Our target is a bacterial phosphoesterase, and we are looking at how a helical minibinder of 74 residues fits against it.

The target sequence: MKLLIASDLHGSAHYCEKLLARVDAEQPDKVLLLGDLLYHGPRNDLPQGYAPKQVIPMLNGLKDKIIAVRGNCDAEVDQMVLEFPIMADYTTLVLENGRTLFATHGHLFDPDHLPPLPAGSAFAFGHIHVKHAERQGDTLILNPGSVSIPKDGSHSYMVYENGTFTAKTLDGEPVASVAF

The starting binder: MTVLEEFKEYYGTSDEEDVFFEILLEISHDMREYGMSLEDAIEYFLEKYVDDEDDREEFFDLLMRRIKRFLKNQ

Computed backbone of the complex, before any changes:
């Protein structure tokens, strides 16, 4: 199984196009979106190429591959225009090694407030716009960073393939990896 | 310049429907974040961005009709 994991697009059509190019290049089985898809937040500067009406058909074109969770900027009107479920507070995936991937946005659960998880689980979150890939106790803590508004200097996503999580820039350059 | 034209400039679009969708996104966020009714969220939005009371009253009615139509048709 190959997953592409991304977060915090905030309505940027410019970076959504780049993300879709990475989806096409990576050929994942599923795309896991960790929230904050269309809205940039109140009174913040607009992200480069902010155009949620253009983002909507781009994401809907991938609706059969997308698994999504709700971010703090996602609301009911976003769900009305997106053709895949976006309002779940978290989701769990069982990967081919039998281990659990718990995915959430990061405003309800975070590395300091983990849900009860089996030993050897992965916890993926977004929200803070910073890439992360390291073990905390018995849990692997993962963050793909922000596609559109990174706070750590590079626009990014993450891929799970062959038992490894790899954070990549939008040019496809690996920047960090950790074995599950 | 009308209220609508000011928002077109702010959002960088010439399309009236794009402007209403952007406003709907912000209003929807405020409704969820602060637990506001639709009416209260529209009023809160207008007080942030529109200084003239007569313009606020006129745009409130327009926004209310456009948003209700959008929500009904989705």
């Amino acid at each position: 199984m190959k997953l592409l994991i991304a977060s915090d697009l905030h309505g940027s059509a410019h970076y959504c196009e780049k993300l879709l190019a990475r989806v096409d290049a990576e050929q994942p089985d599923k795309v896991l979106l960790l929230g904050d898809l269309l809205y940039h937040g109140p009174r913040n500067d607009l992200p480069q190429g902010y155009a949620p009406k253009q983002v909507i058909p781009m994401l809907n074109g991938l609706k059969d591959k997308i698994i999504a969770v709700r971010g703090n900027c996602d609301a009911e009107v976003d769900q009305m225009v997106l053709e895949f479920p976006i309002m779940a507070d978290y989701t769990t995936l069982v990967l081919e090694n039998g281990r659990t991937l718990f995915a959430t946005h990061g405003h309800l659960f975070d590395p300091d407030h983990l849900p009860p998880l089996p030993a050897g689980s992965a916890f993926a979150f977004g929200h803070i716009h910073v890439k992360h890939a390291e073990r905390q106790g018995d849990t692997l803590i993962l963050n793909p960073g922000s596609v559109s508004i990174p706070k750590d200097g590079s626009h990014s996503y993450m891929v799970y393939e062959n038992g490894t999580f790899t954070a990549k820039t939008l040019d496809g350059e690996p920047v960090a990896s950790v074995a599950f | 310049m009308t209220v609508l034209e000011e928002f077109k400039e702010y959002y960088g679009t010439s399309d009236e429907e794009d402007v209403f969708f952007e406003i709907l996104l912000e209003i929807s966020h405020d409704m969820r974040e602060y637990g506001m009714s639709l009416e209260d969220a529209i009023e809160y939005f207008l007080e942030k961005y529109v200084d003239d009371e007569d313009d606020r009253e006129e745009f409130f009615d327009l926004l209310m009709r456009r948003i209700k139509r959008f929500l009904k048709n989705q």

The site combines helices and loops. The target's helices offer hydrophobic side chains, P52, I56, V77, M80 and V81, with the charged K53 and E76 nearby. Its loops contribute Y39, Y50 and the stretch from R70 to A75. The binder lays its second helix across this surface, while its fourth helix meets target V77, M80 and V81.

Every structure and outcome here is a computed prediction, with no experimental check. We compare each design with the baseline, the best design up to that point.

## Design 1: D18->N and R32->K

With D18->N and R32->K, we get a much poorer predicted binder, one the model cannot place reliably. Binder D18 has a salt bridge to target K53, which neutral asparagine cannot keep. Binder R32 lies against target A75 and the like-charged R70, and lysine retains that charge. Losing the salt bridge may matter, but the mutations are not separated here.

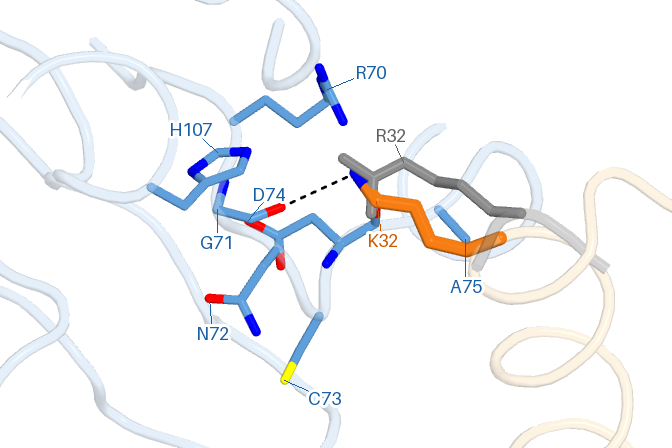
R32->K near target R70, N72 and A75, with the old side chain gray, the new one orange and target residues blue. These views use one predicted model apiece and draw its polar contacts as dashes; the text goes by what most predictions agree on, which may be fewer bonds.

## Design 2: H29->Y and K72->E

Together, H29->Y and K72->E are expected to enhance affinity. The binder's histidine touches only target Y39, whereas tyrosine also reaches P42, N72 and C73. Binder position 72 has no lasting contact before or after. The larger ring covering more of the target's loops is the likely explanation, though we never see it alone. Both mutations enter the baseline.

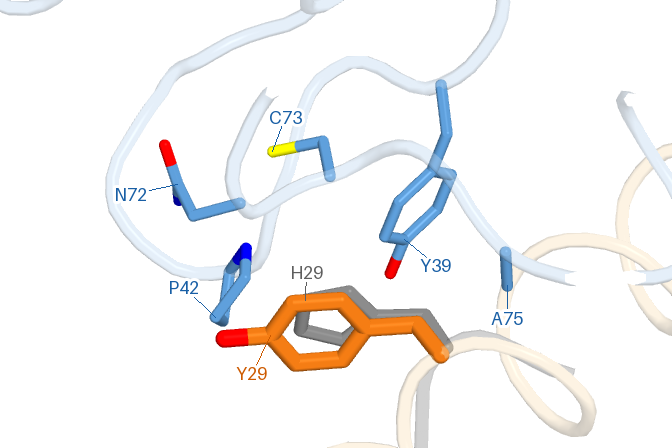
H29->Y with target Y39, P42, N72 and C73.

## Design 3: F21->H, Y29->S and F70->L

The modelled interaction gets far weaker with F21->H, Y29->S and F70->L, and no dependable binding arrangement emerges. In the baseline, binder F21 rests on target P52, K53, I56 and V81, binder F70 on target V77 and V81, and binder Y29 on the loops. Each ring becomes something smaller or more polar, so lost packing is plausible at any of these positions.

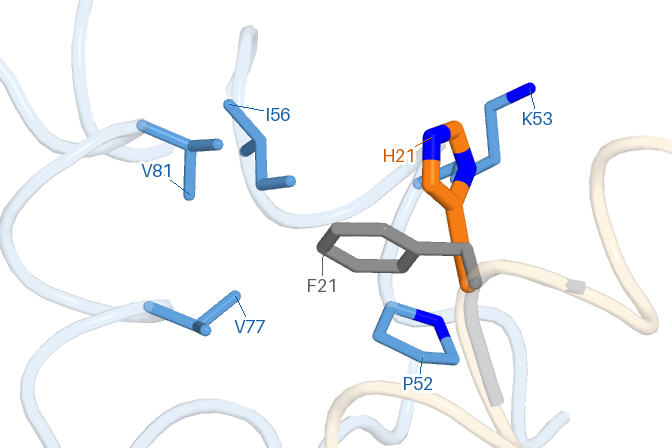
F21->H overlaid on the baseline pose, with target P52, K53, I56 and V81.

## Design 4: D18->L and Y29->L

Combining D18->L and Y29->L is expected to reduce affinity sharply, leaving the binder's placement uncertain. Leucine at 18 cannot pair with the charge of target K53. At 29 it is hydrophobic, but lacks the reach and flat face that tyrosine presents to target Y39 and P42. Either loss could be responsible.

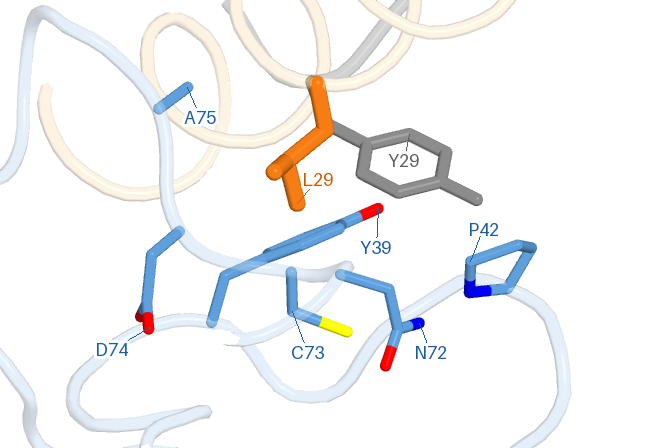
Y29->L overlaid on the baseline pose, with target Y39, P42, N72 and C73.

## Design 5: E17->M, L25->F and F70->H

Next come E17->M, L25->F and F70->H, which give a much poorer predicted binder with no settled position. Binder E17 only grazes target K53, but L25 nestles among target L38, Y39 and P52, where phenylalanine may be too bulky. Histidine at binder position 70 would also bring polar atoms toward target V77 and V81. We cannot apportion the effect.

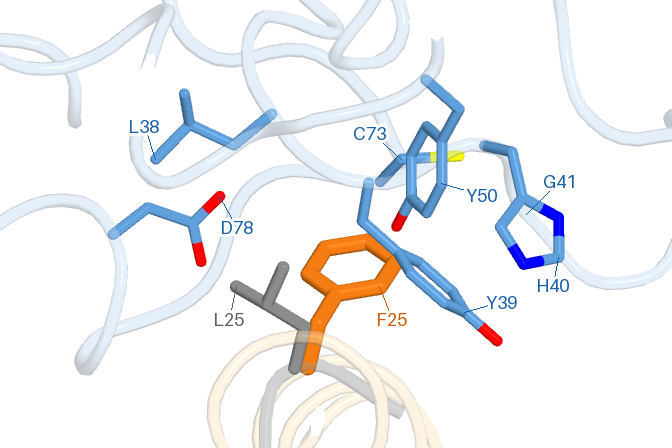
L25->F overlaid on the baseline pose, with target L38, Y39 and Y50.

## Design 6: Q74->N

Q74->N alone makes a better predicted binder. The binder's last residue shortens by one carbon, and its contact with target M80 becomes marginal. Elsewhere, binder Y11 picks up a contact with target L46. That might reflect a small adjustment in fit, but the local contacts do not explain the gain. We carry N74 forward.

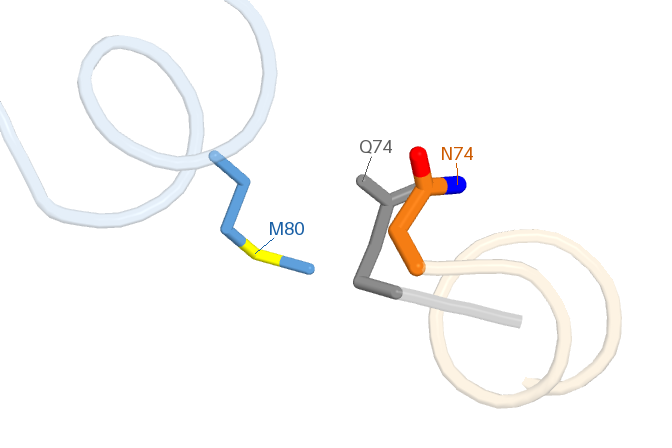
Q74->N beside target M80.

## Design 7: K48->F

With K48->F, the modelled interaction gets weaker. This position is on the binder's third helix, and neither lysine nor phenylalanine keeps in touch with the target. A positive charge gives way to a hydrophobic ring, but the contacts offer no reason for the decline.

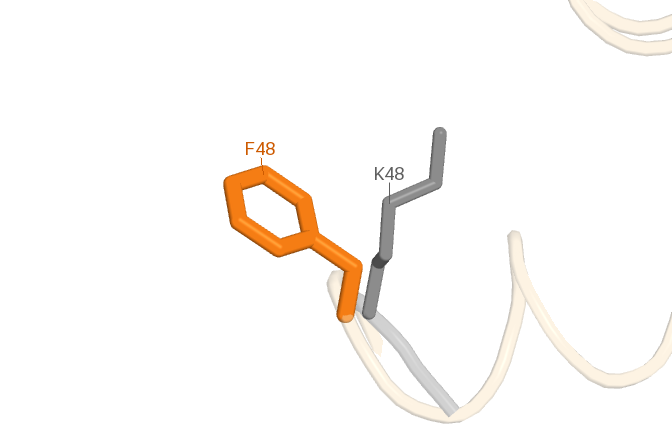
K48->F, with no target residue close enough to be drawn.

## Design 8: F70->W and L71->I

The pair F70->W and L71->I is expected to reduce affinity greatly, and the model finds no convincing pose. Binder F70 sits against target V77, M80 and V81, with L71 also on M80. Both replacements are hydrophobic, but tryptophan is larger and isoleucine branches next to the backbone. This suggests that shape matters on this patch, for at least one of the two.

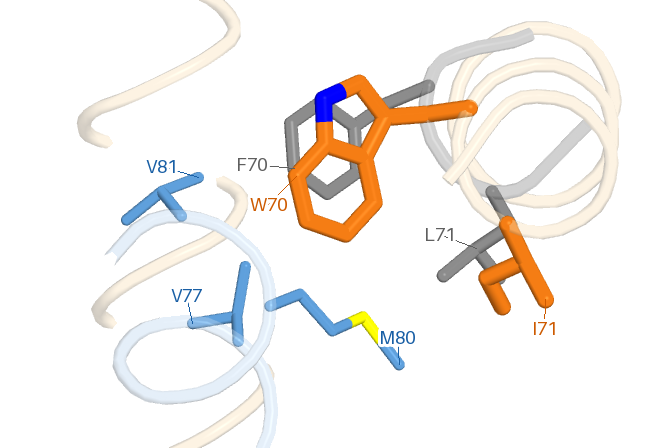
F70->W and L71->I with target V77, M80 and V81.

## Design 9: F20->Y

F20->Y yields a poorer predicted binder. Although it lies on the binder's second helix, neither ring makes a stable target contact. Binder E22 even gains a hydrogen bond to target Y50. The added hydroxyl might disturb the binder's own packing, but the interface does not account for the result.

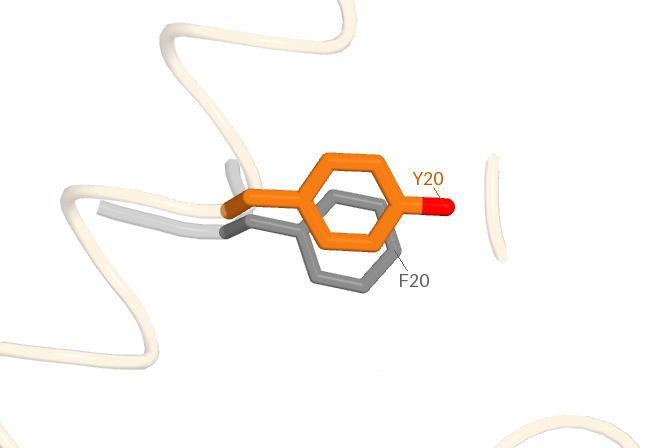
F20->Y, with no target residue near enough to show.

## Design 10: E26->D and R32->K

E26->D with R32->K leaves predicted affinity essentially unchanged. The binder's aspartate stays against target Y39 and adds a hydrogen bond to it. Lysine gives up arginine's salt bridge to target E76 and its packing with R70 and M87, but hydrogen-bonds to the backbone of target N72. Elsewhere, binder F21 gains target V77, and binder D18 loses its salt bridge.

The gains and losses seem to cancel, and the baseline stays. Lysine is tolerated here, which casts suspicion on D18->N in design 1, although the background differs and the salt bridge itself appears dispensable.

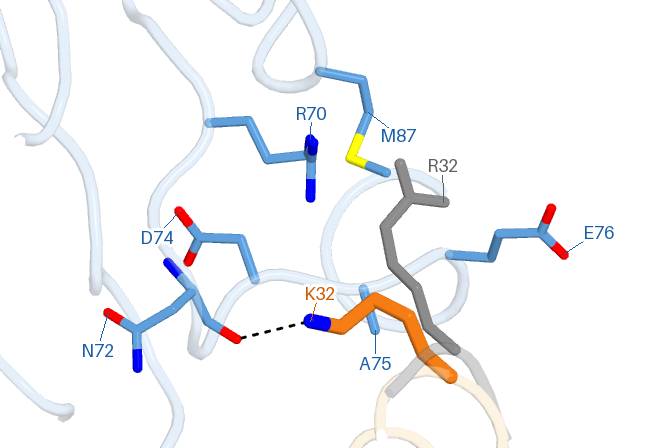
R32->K among target R70, N72, A75, E76 and M87.

## Design 11: D18->Q, L25->I and S28->A

For D18->Q, L25->I and S28->A, the modelled interaction is far weaker, and the binder has no trustworthy placement. Glutamine removes the charge facing target K53, and isoleucine reshapes the side chain meeting target L38, Y39 and P52. Alanine lacks the hydroxyl that binder S28 uses to bond with the backbone of target V77. Any of these modest changes could contribute.

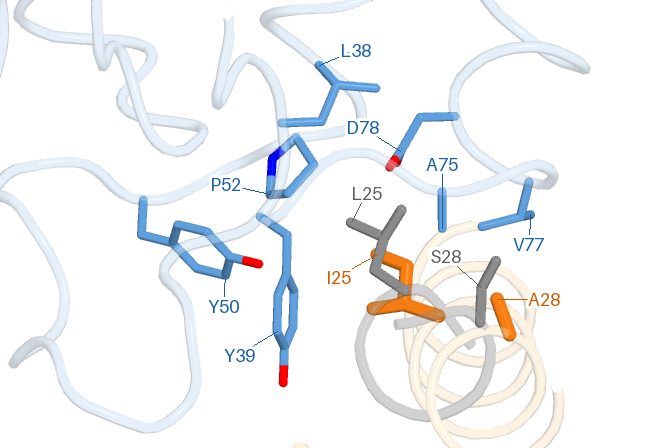
L25->I and S28->A with target L38, Y39, P52 and V77.

## Design 12: L25->V

On its own, L25->V is expected to reduce affinity. The binder adopts a different pose, with valine meeting target K53, I56 and V81 in place of L38, Y39 and P52. Valine is probably too short to fill leucine's place. Since the designs carrying phenylalanine or isoleucine here also fared poorly, leucine's particular shape may help hold the helix in position.

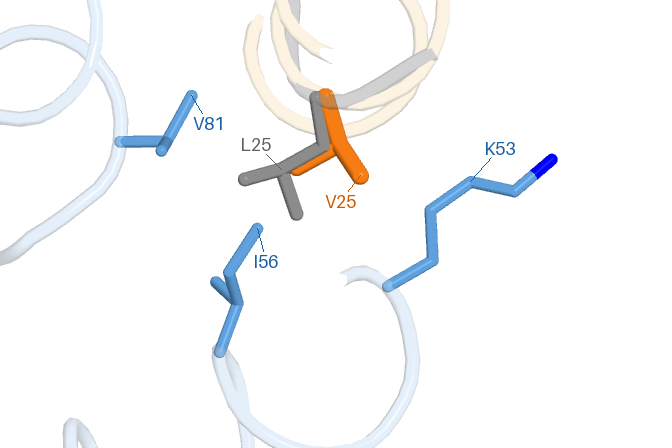
L25->V with target K53, I56 and V81, the old binder overlaid on the new pose.

## Design 13: Y29->E

The single mutation Y29->E gives a much poorer predicted binder, and the model can no longer dock it with confidence. A flexible, charged side chain replaces the ring lying on target Y39, P42, N72 and C73. This isolates position 29, and suggests that these loops favor a ring, as both histidine and tyrosine provide.

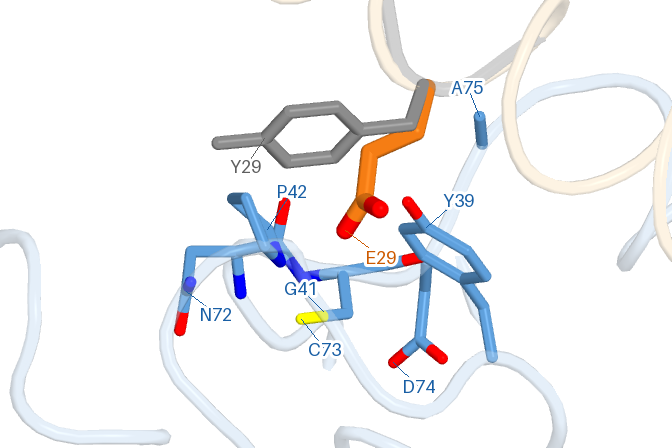
Y29->E overlaid on the baseline pose, with target Y39, P42, N72 and C73.

## Design 14: Y10->E, E26->R and Y29->K

We expect a steep drop in affinity from Y10->E, E26->R and Y29->K, with no reliable pose remaining. Binder Y10 loses the ring that touches target L46, position 26 reverses its charge beside target Y39, and position 29 again loses its ring. The result fits an aromatic preference at 29, though the other mutations may share responsibility.

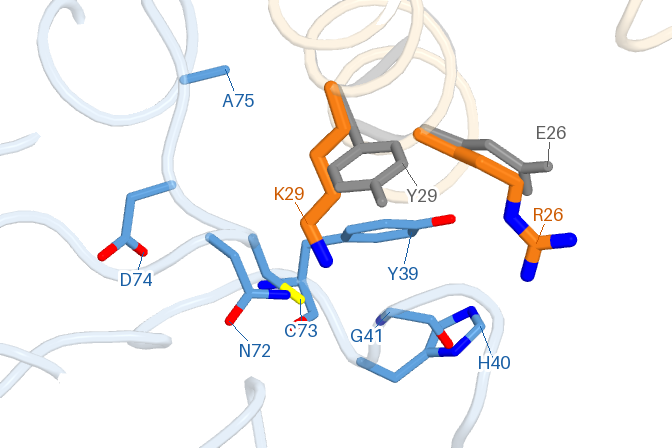
Y29->K and E26->R overlaid on the baseline pose, with target Y39, N72 and C73.

## Design 15: E22->D, E26->F and L71->M

With E22->D, E26->F and L71->M, the modelled interaction weakens greatly. The shorter aspartate scarcely reaches target Y50 and P52, which the glutamate lies against. Binder F26 still meets target Y39 and M71 still meets target M80, while binder Y11 loses target L46. Reduced reach at 22 may contribute, but these contact changes hardly explain so large a fall.

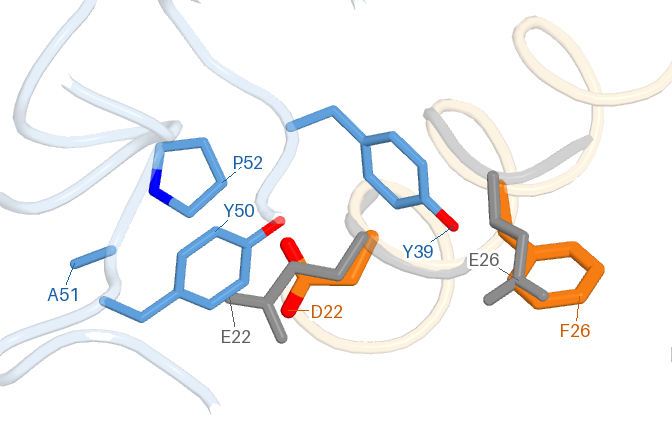
E22->D and E26->F with target Y39, Y50 and P52.

## Design 16: E22->Q, M36->L and K48->F

The combination E22->Q, M36->L and K48->F is a better predicted binder. Glutamine keeps glutamate's length and its contacts with target Y50 and P52, while shedding the charge. Binder positions 36 and 48 remain without lasting target contacts, and binder Y11 lets go of target L46.

Because K48->F alone was unfavorable, the gain probably comes from the other mutations or from the combination. The contacts cannot settle which. All three join the baseline.

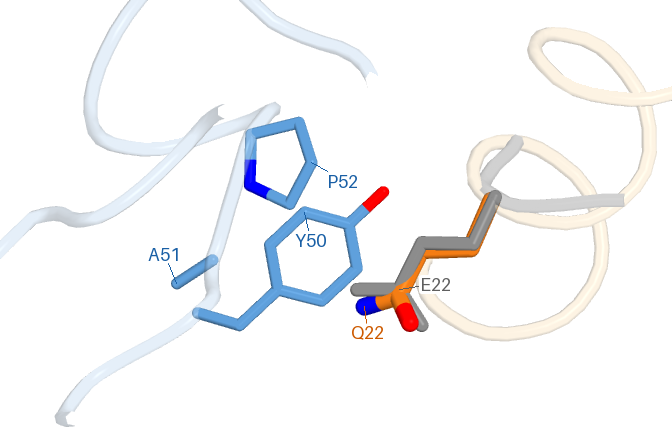
E22->Q with target Y50, A51 and P52.

## What the predictions favor

Design 16 is the best overall, a much better predicted binder than the start, with a confidently modelled interface. It carries E22->Q, H29->Y, M36->L, K48->F, K72->E and Q74->N.

The final sequence: MTVLEEFKEYYGTSDEEDVFFQILLEISYDMREYGLSLEDAIEYFLEFYVDDEDDREEFFDLLMRRIKRFLENN

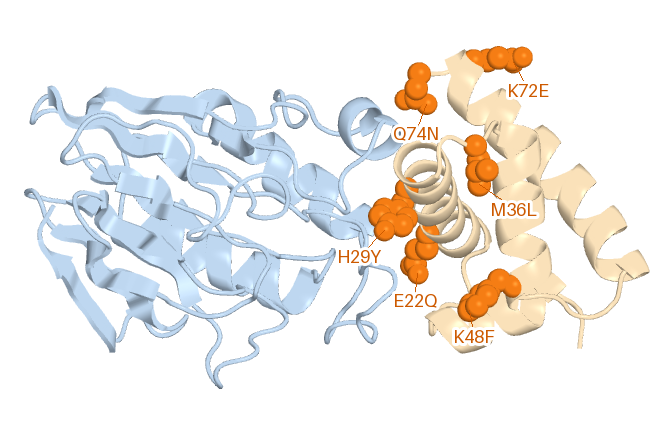
The final complex, with the target pale blue, the binder pale orange and side chains that differ from the start as orange spheres.

The binder's second helix carries most of the interface. The predictions favor tyrosine at 29, spanning target Y39, P42, N72 and C73, and leucine at 25, fitted against target L38, Y39 and P52. These have the clearest support, since single mutations at each reduce predicted affinity.

Around them, the favored design keeps hydrophobic side chains on the target's helices: binder F21 on target P52, I56 and V81, binder L24 and F70 on target V77, and binder L71 on target M80. Among the binder's polar residues, S28 offers a small hydroxyl to the backbone of target E76 and V77, and R32 a positive charge to E76. Position 22 seems to suit glutamine's length beside target Y50, and 26 accepts an acidic residue beside target Y39. Binder D18 is worth retaining cautiously: every design replacing it fares badly, but always with other mutations, and its salt bridge is absent from the final model.

The predictions argue against replacing the ring at 29 with a charged or small side chain, shortening L25, or assuming that one hydrophobic residue can stand in for another at 70 and 71. Even mutations away from the target can shift predicted affinity, so they too need checking.